# Swapping residues in an antibody Fv against a MarR family regulator

The target was a MarR family transcriptional regulator from Alphaproteobacteria.

Target sequence: MSDAAESRAEYRLDDQIGYVLRRVTQRHLAIFAAHIPEVTTTQFAVLARLAEVGPLSQNQLGRATAMDAATIKGVVDRLARLDYVATAADTEDRRRLTVSLTDSGAALFAARAATALAVSGETLAPLTPDEQSQLLTLLARLT

Starting Fv, numbered sequentially along each chain: VH: EVQLVESGGGLIQPGGSLRLSCAASGFTSDYPDMSWVRQAPGKGLEWVSVINITDSLYYADSVKGRFTISRDNSKNTLYLQMSSLRAEDTAVYYCARGRGRTFQYWGQGTMVTVSS VL: DIQMTQSPFTLSASVGDRVTITCRASQSIVISVNWYQQKPGKAPKLLIYASDTLASGVPSRFSGSESGTDFTLTISSLQPEDFATYYCQQAMSYPVTFGQGTKVEIK

Structure prediction before any mutation:
Amino acid sequence: MSDAAESRAEYRLDDQIGYVLRRVTQRHLAIFAAHIPEVTTTQFAVLARLAEVGPLSQNQLGRATAMDAATIKGVVDRLARLDYVATAADTEDRRRLTVSLTDSGAALFAARAATALAVSGETLAPLTPDEQSQLLTLLARLT
Amino acid sequence: EVQLVESGGGLIQPGGSLRLSCAASGFTSDYPDMSWVRQAPGKGLEWVSVINITDSLYYADSVKGRFTISRDNSKNTLYLQMSSLRAEDTAVYYCARGRGRTFQYWGQGTMVTVSS
Amino acid sequence: DIQMTQSPFTLSASVGDRVTITCRASQSIVISVNWYQQKPGKAPKLLIYASDTLASGVPSRFSGSESGTDFTLTISSLQPEDFATYYCQQAMSYPVTFGQGTKVEIK
């Protein structure tokens, strides 16, 4: 029998990890947008990190949210346009430009944090609690 | 000038209860996360509890179920209600304030001694 | 839980020396280590946040860095006022955890 025909599983797109992850991601993004229309998931992640750590440079924010330089710049610019973040020279060190939450950005994060947790629960809802815990553990091992 | 002042420490017997207070002054809204961090005599720092920007409460495992953190925003005051106290709870208790899990400002601490 | 293993426990150095204190995280963490200085009888003082950012009013001889799970506090030229105990702290997740501390002794 031929090596290729007998020894290989058929390539099926539906079985590929990249495609499966894309479908799961699209489900999560749709659920998030339905409940938190003010910002995208990446924009909300930036707000969360600023609430957790305090003012950061754009480069530090990119590292803290797993975004490249172009992506984090676009996210910060959009959040600034929405008045959820501000960029400024540090009043004590003028050489540093930092991104910080505005009052409205902090209020949005505080108001929506519980909703964001519920969104995660809805994304995982087709799974049992044991399966949810196992899935998150296995996914963390892939990062 | 920002200032944090703890009070309510003292000597207490095992199994007793004590309430710590931390009065804040001079703060703006910039540092919403309020925490208790303790230090046993001659030992390192141990985080105890937080009430964060979303009003979520978290506790170290060593105190969970025995300690309750709360705040009164009208009095600008943070509280730690301690019950079922043990000898290993003996420490200086610091009030700390900051953003997220960063402790930018600290009080001077109040001593709690749990001893027969 | 994320454990922070700090070394050395005690460090003896002369004024002007370059001093390095290391903290190792039990898990991968990013931009989430703080450093504190504590002098005898005093509350801790924040030196470094976000792994490498100097807190307000902290002298530039202090610096922080990260590489993998290793986090480093460096004092480029030790001064007499730097006699203190130094703590690292992970800020990635609850429970918040500190290193065991490094006592820096100066002559």
């Amino acid at each position: 029998m031929s090596d290729a025909a007998e020894s290989r599983a058929e390539y099926r797109l539906d079985d590929q990890i990249g495609y499966v992850l894309r479908r799961v991601t699209q489900r999560h993004l749709a659920i998030f947008a339905a409940h938190i229309p003010e910002v995208t998931t990446t924009q909300f992640a930036v707000l969360a990190r600023l609430a957790e750590v305090g003012p950061l440079s754009q480069n530090q924010l990119g590292r803290a949210t797993a975004m490249d330089a172009a992506t984090i710049k676009g996210v910060v610019d959009r959040l600034a346009r929405l008045d959820y973040v501000a960029t400024a020279a540090d009043t004590e060190d003028r050489r540093r430009l930092t991104v910080s939450l505005t009052d409205s950005g902090a209020a949005l994060f505080a108001a929506r944090a519980a909703t964001a947790l519920a969104v995660s629960g809805e994304t995982l809802a087709p799974l049992t609690p044991d399966e949810q815990s196992q899935l998150l553990t296995l996914l963390a091992r892939l990062t | 000038e920002v200032q944090l002042v703890e009070s309510g420490g003292g000597l207490i017997q095992p199994g007793g209860s004590l309430r710590l207070s931390c009065a804040a002054s001079g703060f703006t809204s910039d540092y919403p996360d309020m925490s208790w961090v303790r230090q046993a005599p001659g030992k390192g720092l141990e985080w105890v509890s937080v009430i964060n920007i979303t009003d979520s409460l978290y506790y170290a495992d060593s105190v969970k179920g025995r300690f309750t953190i709360s705040r009164d925003n009208s009095k600008n005051t943070l509280y730690l209600q301690m019950s079922s106290l043990r000898a290993e709870d003996t420490a200086v208790y610091y009030c700390a304030r900051g953003r997220g899990r960063t402790f930018q400002y600290w009080g001077q601490g109040t001593m709690v001694t749990v001893s027969s | 839980d994320i454990q922070m293993t700090q070394s050395p426990f005690t460090l003896s150095a002369s004024v002007g020396d370059r001093v390095t204190i290391t903290c190792r995280a039990s898990q991968s963490i990013v931009i989430s280590v703080n450093w504190y200085q504590q002098k005898p009888g005093k509350a801790p003082k924040l030196l470094i946040y976000a792994s490498d950012t100097l807190a307000s009013g902290v002298p530039s001889r202090f610096s922080g860095s990260e590489s993998g799970t290793d986090f480093t506090l460096t004092i480029s030229s030790l001064q007499p006022e730097d006699f203190a105990t130094y703590y690292c702290q992970q800020a990635m997740s609850y429970p918040v955890t500190f290193g065991q501390g490094t006592k820096v002794e100066i002559k």

All structures and outcomes below are computed predictions, and none was measured in an experiment.

## 1. Light S32T + V96I

Light S32T + V96I gave a better predicted binder, which became the working design. The starting Fv had no reliable binding mode, but now light Thr32 rested against target Val53, while light Ile96 made no consistent contact. Threonine's extra methyl group may suit the nonpolar valine, though neither swap was tried alone.

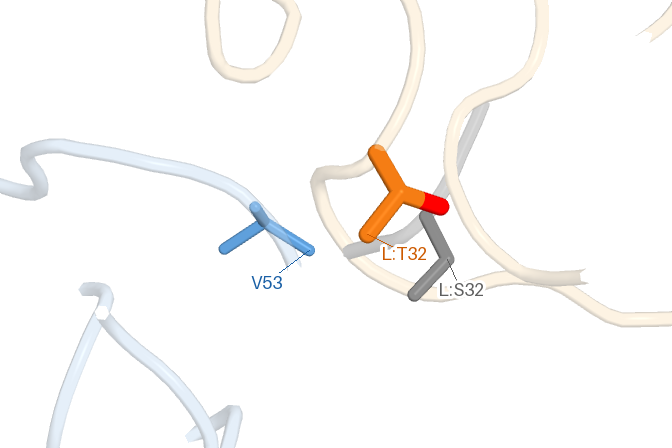
Light S32T beside target Val53, with the old side chain gray, the new one orange and the target blue. Each close-up shows one of several predicted models, with close polar atoms joined by dashes; the text goes by what most predictions agree on, which may be fewer bonds.

## 2. Heavy I53E + light Y49F

Predicted binding was much weaker with heavy I53E + light Y49F. Heavy Ile53 had leaned on target Ala106 and Phe109, and light Tyr49 on target Pro55; the variant could not be placed reliably. A carboxylate on that nonpolar patch was a plausible cost, but losing the tyrosine hydroxyl may also have mattered.

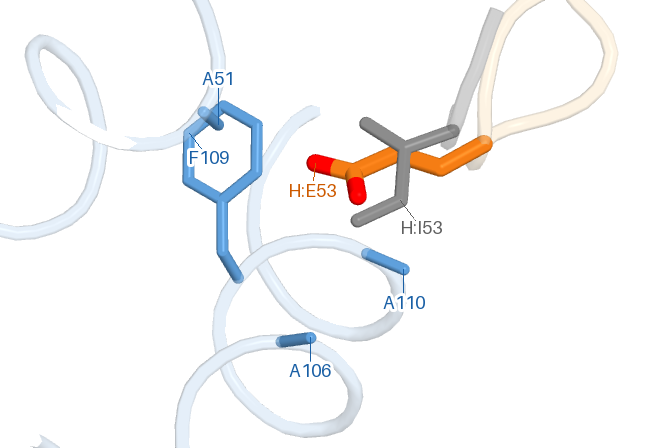
Heavy I53E with target Ala51, Ala106, Phe109 and Ala110.

## 3. Heavy T54F + light A50Q

The calculation strongly disfavored heavy T54F + light A50Q. Heavy Thr54 had contacted target Phe109 and Ala113, and the light Ala50 backbone had hydrogen-bonded to target Gln60. Both swaps added bulk, so crowding might explain why no convincing complex emerged.

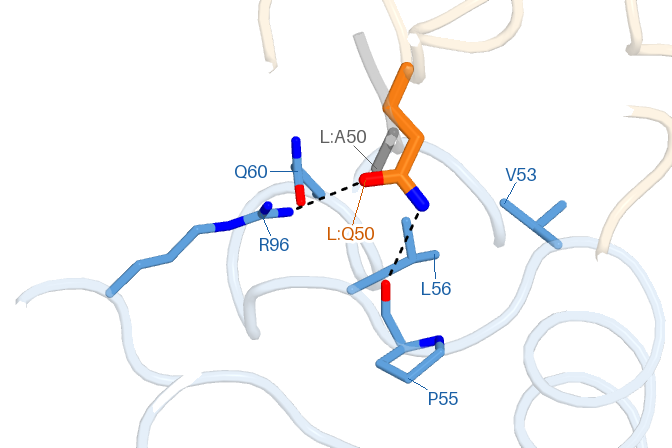
Light A50Q with target Pro55, Leu56, Gln60 and Arg96.

## 4. Heavy R101E + light D52N

Heavy R101E + light D52N was predicted to be highly deleterious, leaving the binding mode uncertain. Heavy Arg101 had paired backbone to backbone with target Glu52, so the swap risked bringing like charges together. Light Asp52 had a hydrogen bond to target Gln60 and a salt bridge to target Arg96, and neutral asparagine could not supply the latter.

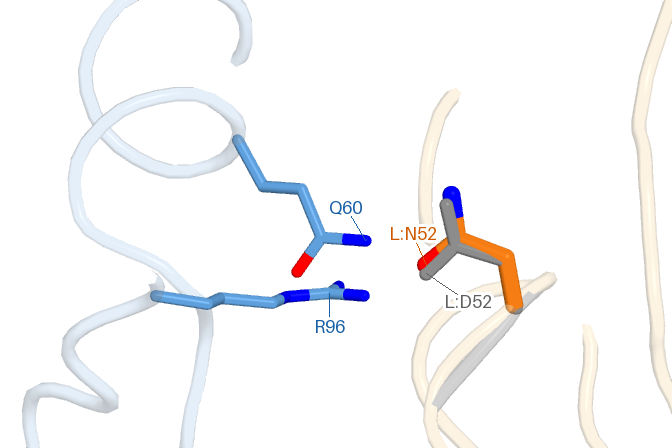
Light D52N with target Gln60 and Arg96.

## 5. Heavy S29R + G100P

Heavy S29R + G100P made a far poorer predicted binder, with no dependable placement. Heavy Ser29 had only grazed target Asp103, whereas heavy Gly100 had shared a main-chain hydrogen bond with target Ala51. Proline lacks an amide hydrogen and restricts the backbone, so it may have distorted CDR-H3.

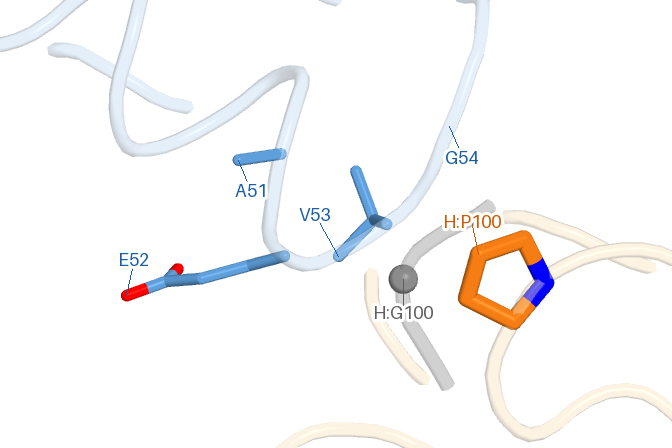
Heavy G100P with target Ala51 through Gly54.

## 6. Heavy I53T + R99E

With heavy I53T + R99E, predicted binding was far weaker and the complex poorly defined. Threonine offered less nonpolar surface than heavy Ile53 had presented to target Ala106 and Phe109. Heavy Arg99 had lain against target Pro55, and glutamate shortened that side chain and reversed its charge. Either change could have been responsible.

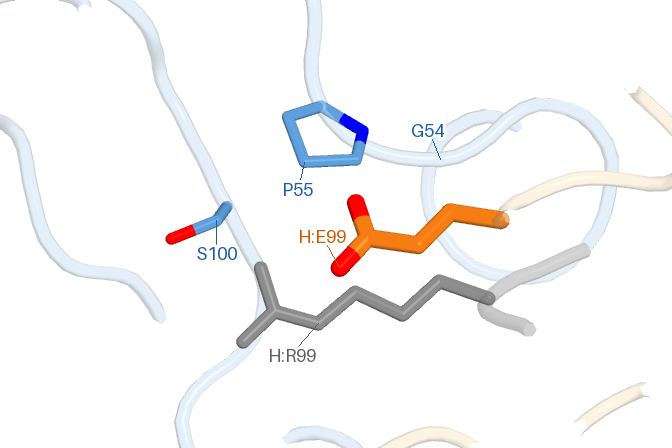
Heavy R99E with target Gly54, Pro55 and Ser100.

## 7. Heavy R99Q + G100I

Heavy R99Q + G100I was heavily disfavored, and the Fv found no clear position. The swaps affected the contact with target Pro55 and the residue hydrogen-bonded to target Ala51. Branched isoleucine may not have fitted where glycine let the backbones meet.

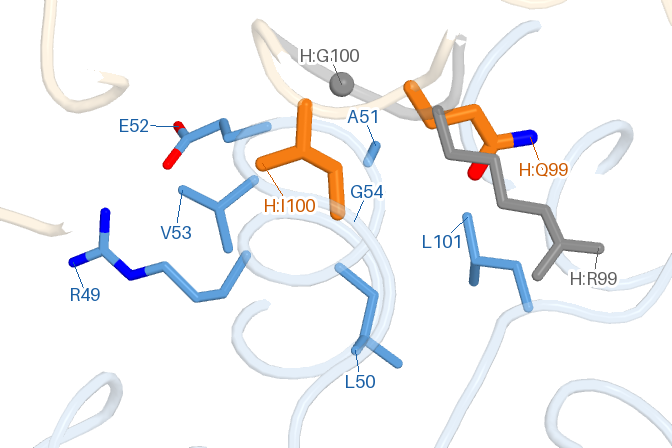
Heavy R99Q + G100I with target Arg49 through Gly54.

## 8. Heavy I53V + R99P

Heavy I53V + R99P was a much poorer predicted binder, without a trustworthy structure. Valine trimmed the side chain that had reached target Ala106 and Phe109. Proline removed the arginine lying on target Pro55 and may also have bent CDR-H3.

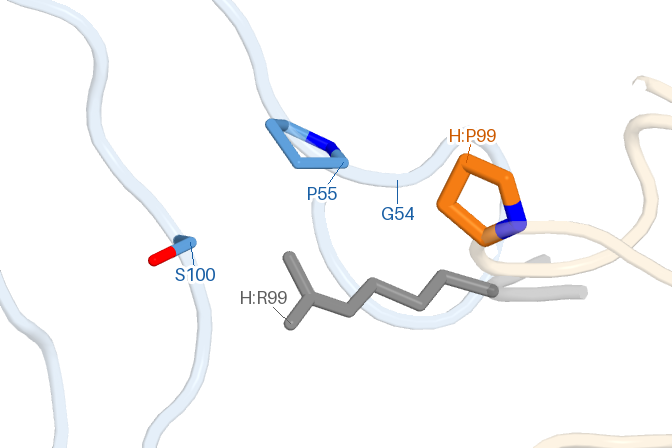
Heavy R99P with target Gly54, Pro55 and Ser100.

## 9. Heavy D33W

Heavy D33W made predicted binding much stronger and joined the working design. Aspartate had merely brushed target Ala51. Tryptophan covered target Ala51 and Glu52 and hydrogen-bonded to the Ala51 backbone. An indole offers both a broad surface and an NH donor, and removing a negative charge near target Glu52 probably helped too.

The surrounding interface also shifted. Heavy Tyr31 gained contact with target Ala107 and Ala110, and heavy Thr102 formed a main-chain hydrogen bond with target Val53. Heavy Asp30 no longer sat near the like-charged target Asp103. In exchange, heavy Gly100 lost its bond to target Ala51, and light Ile31 left target Leu56.

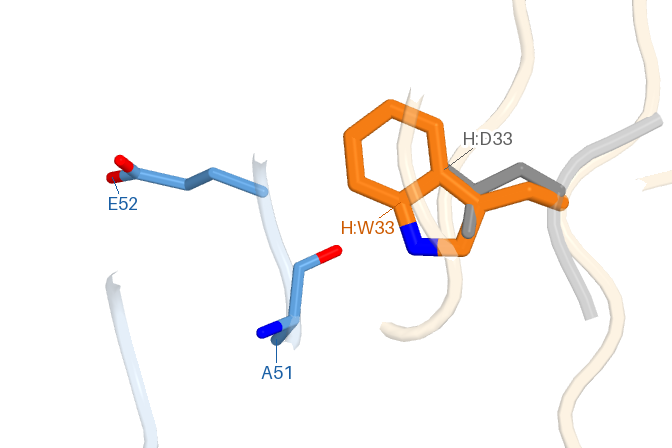
Heavy D33W with target Ala51 and Glu52.

## 10. Heavy Y31S

Heavy Y31S was predicted to be severely deleterious. The tyrosine had covered target Ala107 and Ala110, and with serine no reliable complex remained. Alanines leave a helix face fairly flat, which likely suited a broad ring better than a short polar side chain.

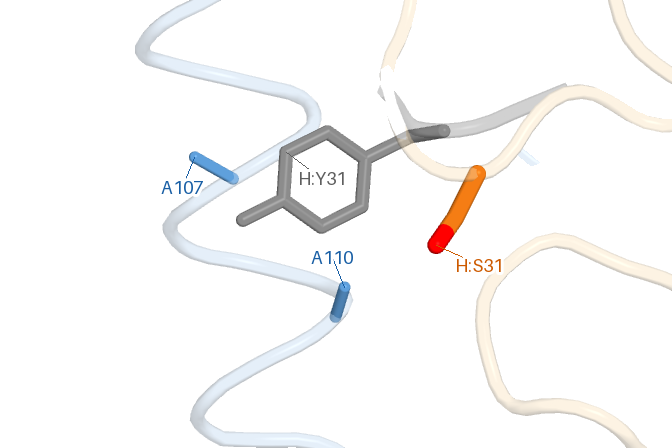
Heavy Y31S with target Ala107 and Ala110.

## 11. Heavy G100M + light S51N

Predicted binding fell sharply with heavy G100M + light S51N, and the placement became uncertain. Heavy Gly100 had skimmed target Ala51 through Gly54, and light Ser51 had just reached target Gln60. Such faint contacts explained little, although methionine may have lacked room.

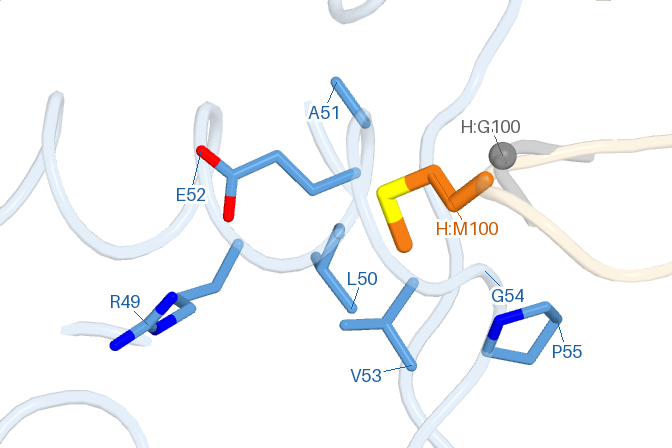
Heavy G100M with target Arg49 through Pro55.

## 12. Light M92F + Y94D

The calculation favored light M92F + Y94D, and both swaps entered the working design. Light Met92 had pressed against target Val53, whereas phenylalanine only grazed target Arg49 and Val53. Light position 94 had no lasting contact before or after. Elsewhere, light Val30 picked up target Ala64 and light Ile31 lost target Arg63. These contacts did not clearly explain the gain.

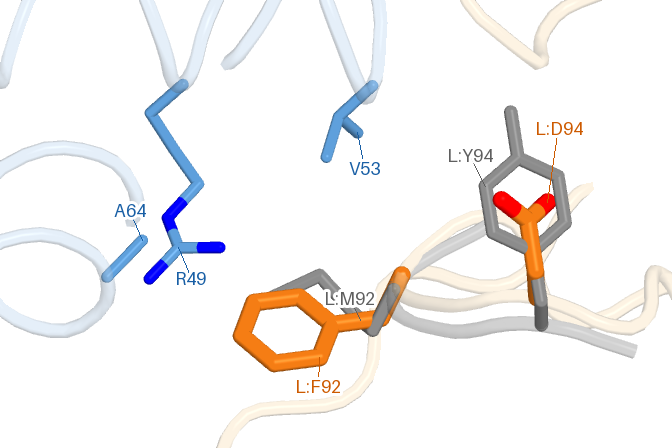
Light M92F + Y94D with target Arg49, Val53 and Ala64.

## 13. Heavy R99Y + light A50S

Heavy R99Y + light A50S yielded a far poorer predicted binder. Tyrosine only skimmed target Val53 through Pro55, losing arginine's firmer contact with the proline. Light Ser50 kept the backbone bond to target Gln60 and added a hydrogen bond to the target Pro55 backbone, but gave up alanine's packing against target Leu56. The new bond apparently did not repay the lost packing.

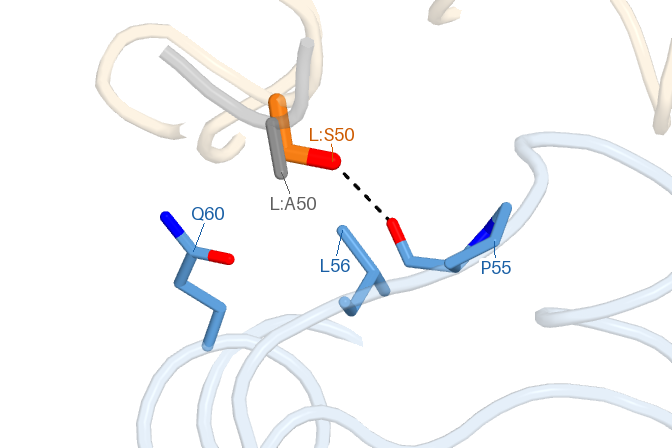
Light A50S with target Pro55, Leu56 and Gln60.

## 14. Heavy R99F + light V30F

Predicted binding was weaker with heavy R99F + light V30F. Heavy Phe99, like tyrosine, made only glancing contact around target Pro55. Light Val30 had sat against target Arg63 and Ala64, but phenylalanine hardly reached Arg63. Heavy Arg101 also lost a hydrogen bond to the target Glu52 backbone, and light Ala50 slipped off target Leu56, suggesting that the rings loosened the fit.

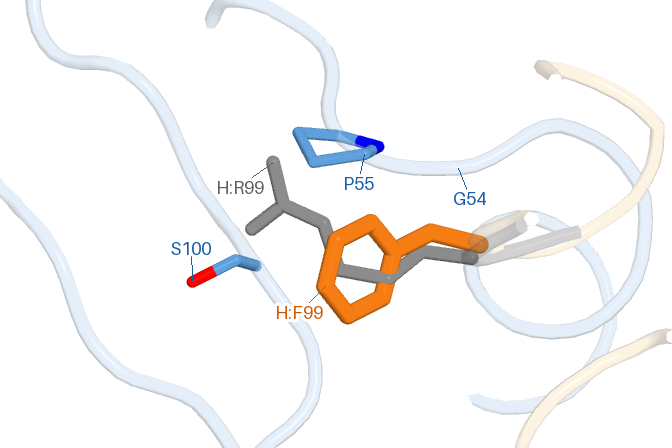
Heavy R99F with target Gly54, Pro55 and Ser100.

## 15. Heavy G100L + light A50G

Heavy G100L + light A50G was strongly disfavored and gave no well-defined complex. Leucine added bulk where heavy Gly100 had run alongside target Ala51 through Gly54, while light Gly50 lacked the methyl group of the alanine that had met target Leu56. Crowding at one site and a gap at the other were both plausible.

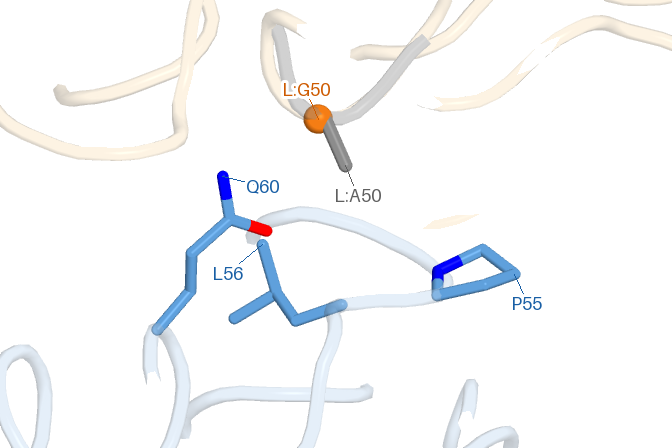
Light A50G with target Pro55, Leu56 and Gln60.

## 16. Heavy T54F

Heavy T54F, this time alone, was predicted to be deleterious. Threonine had contacted target Phe109, and phenylalanine extended that to Ala110 and Ala113. However, heavy Trp33 lost its packing against target Ala51, as did light Val30 against target Ala64. The larger local footprint may have come at the price of shifting the whole Fv.

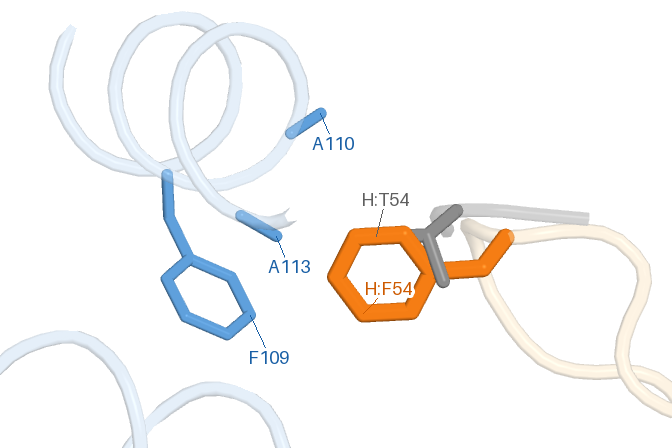
Heavy T54F with target Phe109, Ala110 and Ala113.

## 17. Heavy S29V + R99K

Heavy S29V + R99K was a poorer predicted binder. Heavy Ser29 had by now formed a hydrogen bond to target Asp103, and valine made no stable contact. Heavy Lys99 still lay on target Pro55, and heavy Thr54 gained target Ala113. The missing hydroxyl was the simplest explanation, though lysine may have contributed.

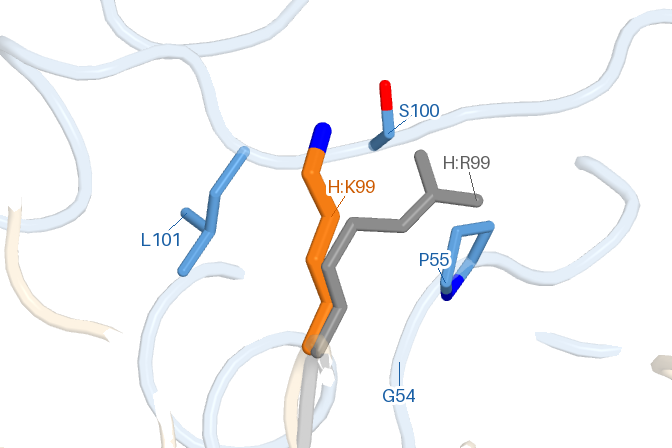
Heavy R99K with target Gly54, Pro55, Ser100 and Leu101.

## The final design and what the predictions favored

The best design came from step 12 and was a far better predicted binder than the start. It carried heavy D33W and light S32T + M92F + Y94D + V96I.

Final sequence: VH: EVQLVESGGGLIQPGGSLRLSCAASGFTSDYPWMSWVRQAPGKGLEWVSVINITDSLYYADSVKGRFTISRDNSKNTLYLQMSSLRAEDTAVYYCARGRGRTFQYWGQGTMVTVSS VL: DIQMTQSPFTLSASVGDRVTITCRASQSIVITVNWYQQKPGKAPKLLIYASDTLASGVPSRFSGSESGTDFTLTISSLQPEDFATYYCQQAFSDPITFGQGTKVEIK

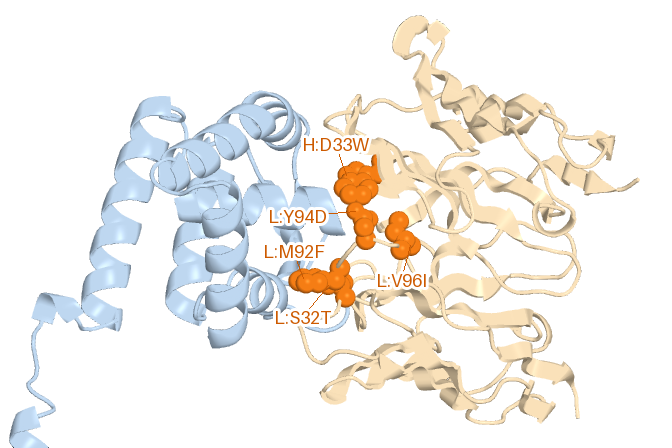
The final complex, with the target pale blue, the binder pale orange and side chains that differ from the start as orange spheres.

The predictions favored a binder spanning the target's Ala51 to Leu56 stretch and the helix around Phe109. The clearest evidence, from single swaps, supported tryptophan at heavy 33 over target Ala51 and Glu52, tyrosine at heavy 31 over the helix alanines, and threonine rather than phenylalanine at heavy 54.

Paired swaps gave softer guidance. On the heavy chain, they pointed to nonpolar Ile53 against target Phe109, the Ser29 hydroxyl for target Asp103, long Arg99 on target Pro55, and tiny Gly100 beside the Arg101 and Thr102 hydrogen bonds to the target backbone. On the light chain, compact Val30, Thr32 and Ala50 supplied packing alongside Tyr49, while acidic Asp52 and Glu66 formed salt bridges to target Arg96 and Arg63, respectively.

The calculation disfavored variants that replaced heavy Arg99 or Gly100, made heavy 53 smaller or polar, resized light Ala50, or changed the charges at heavy 101 and light 52 together. Extra bulk or a new hydrogen bond was not enough in itself to improve predicted binding.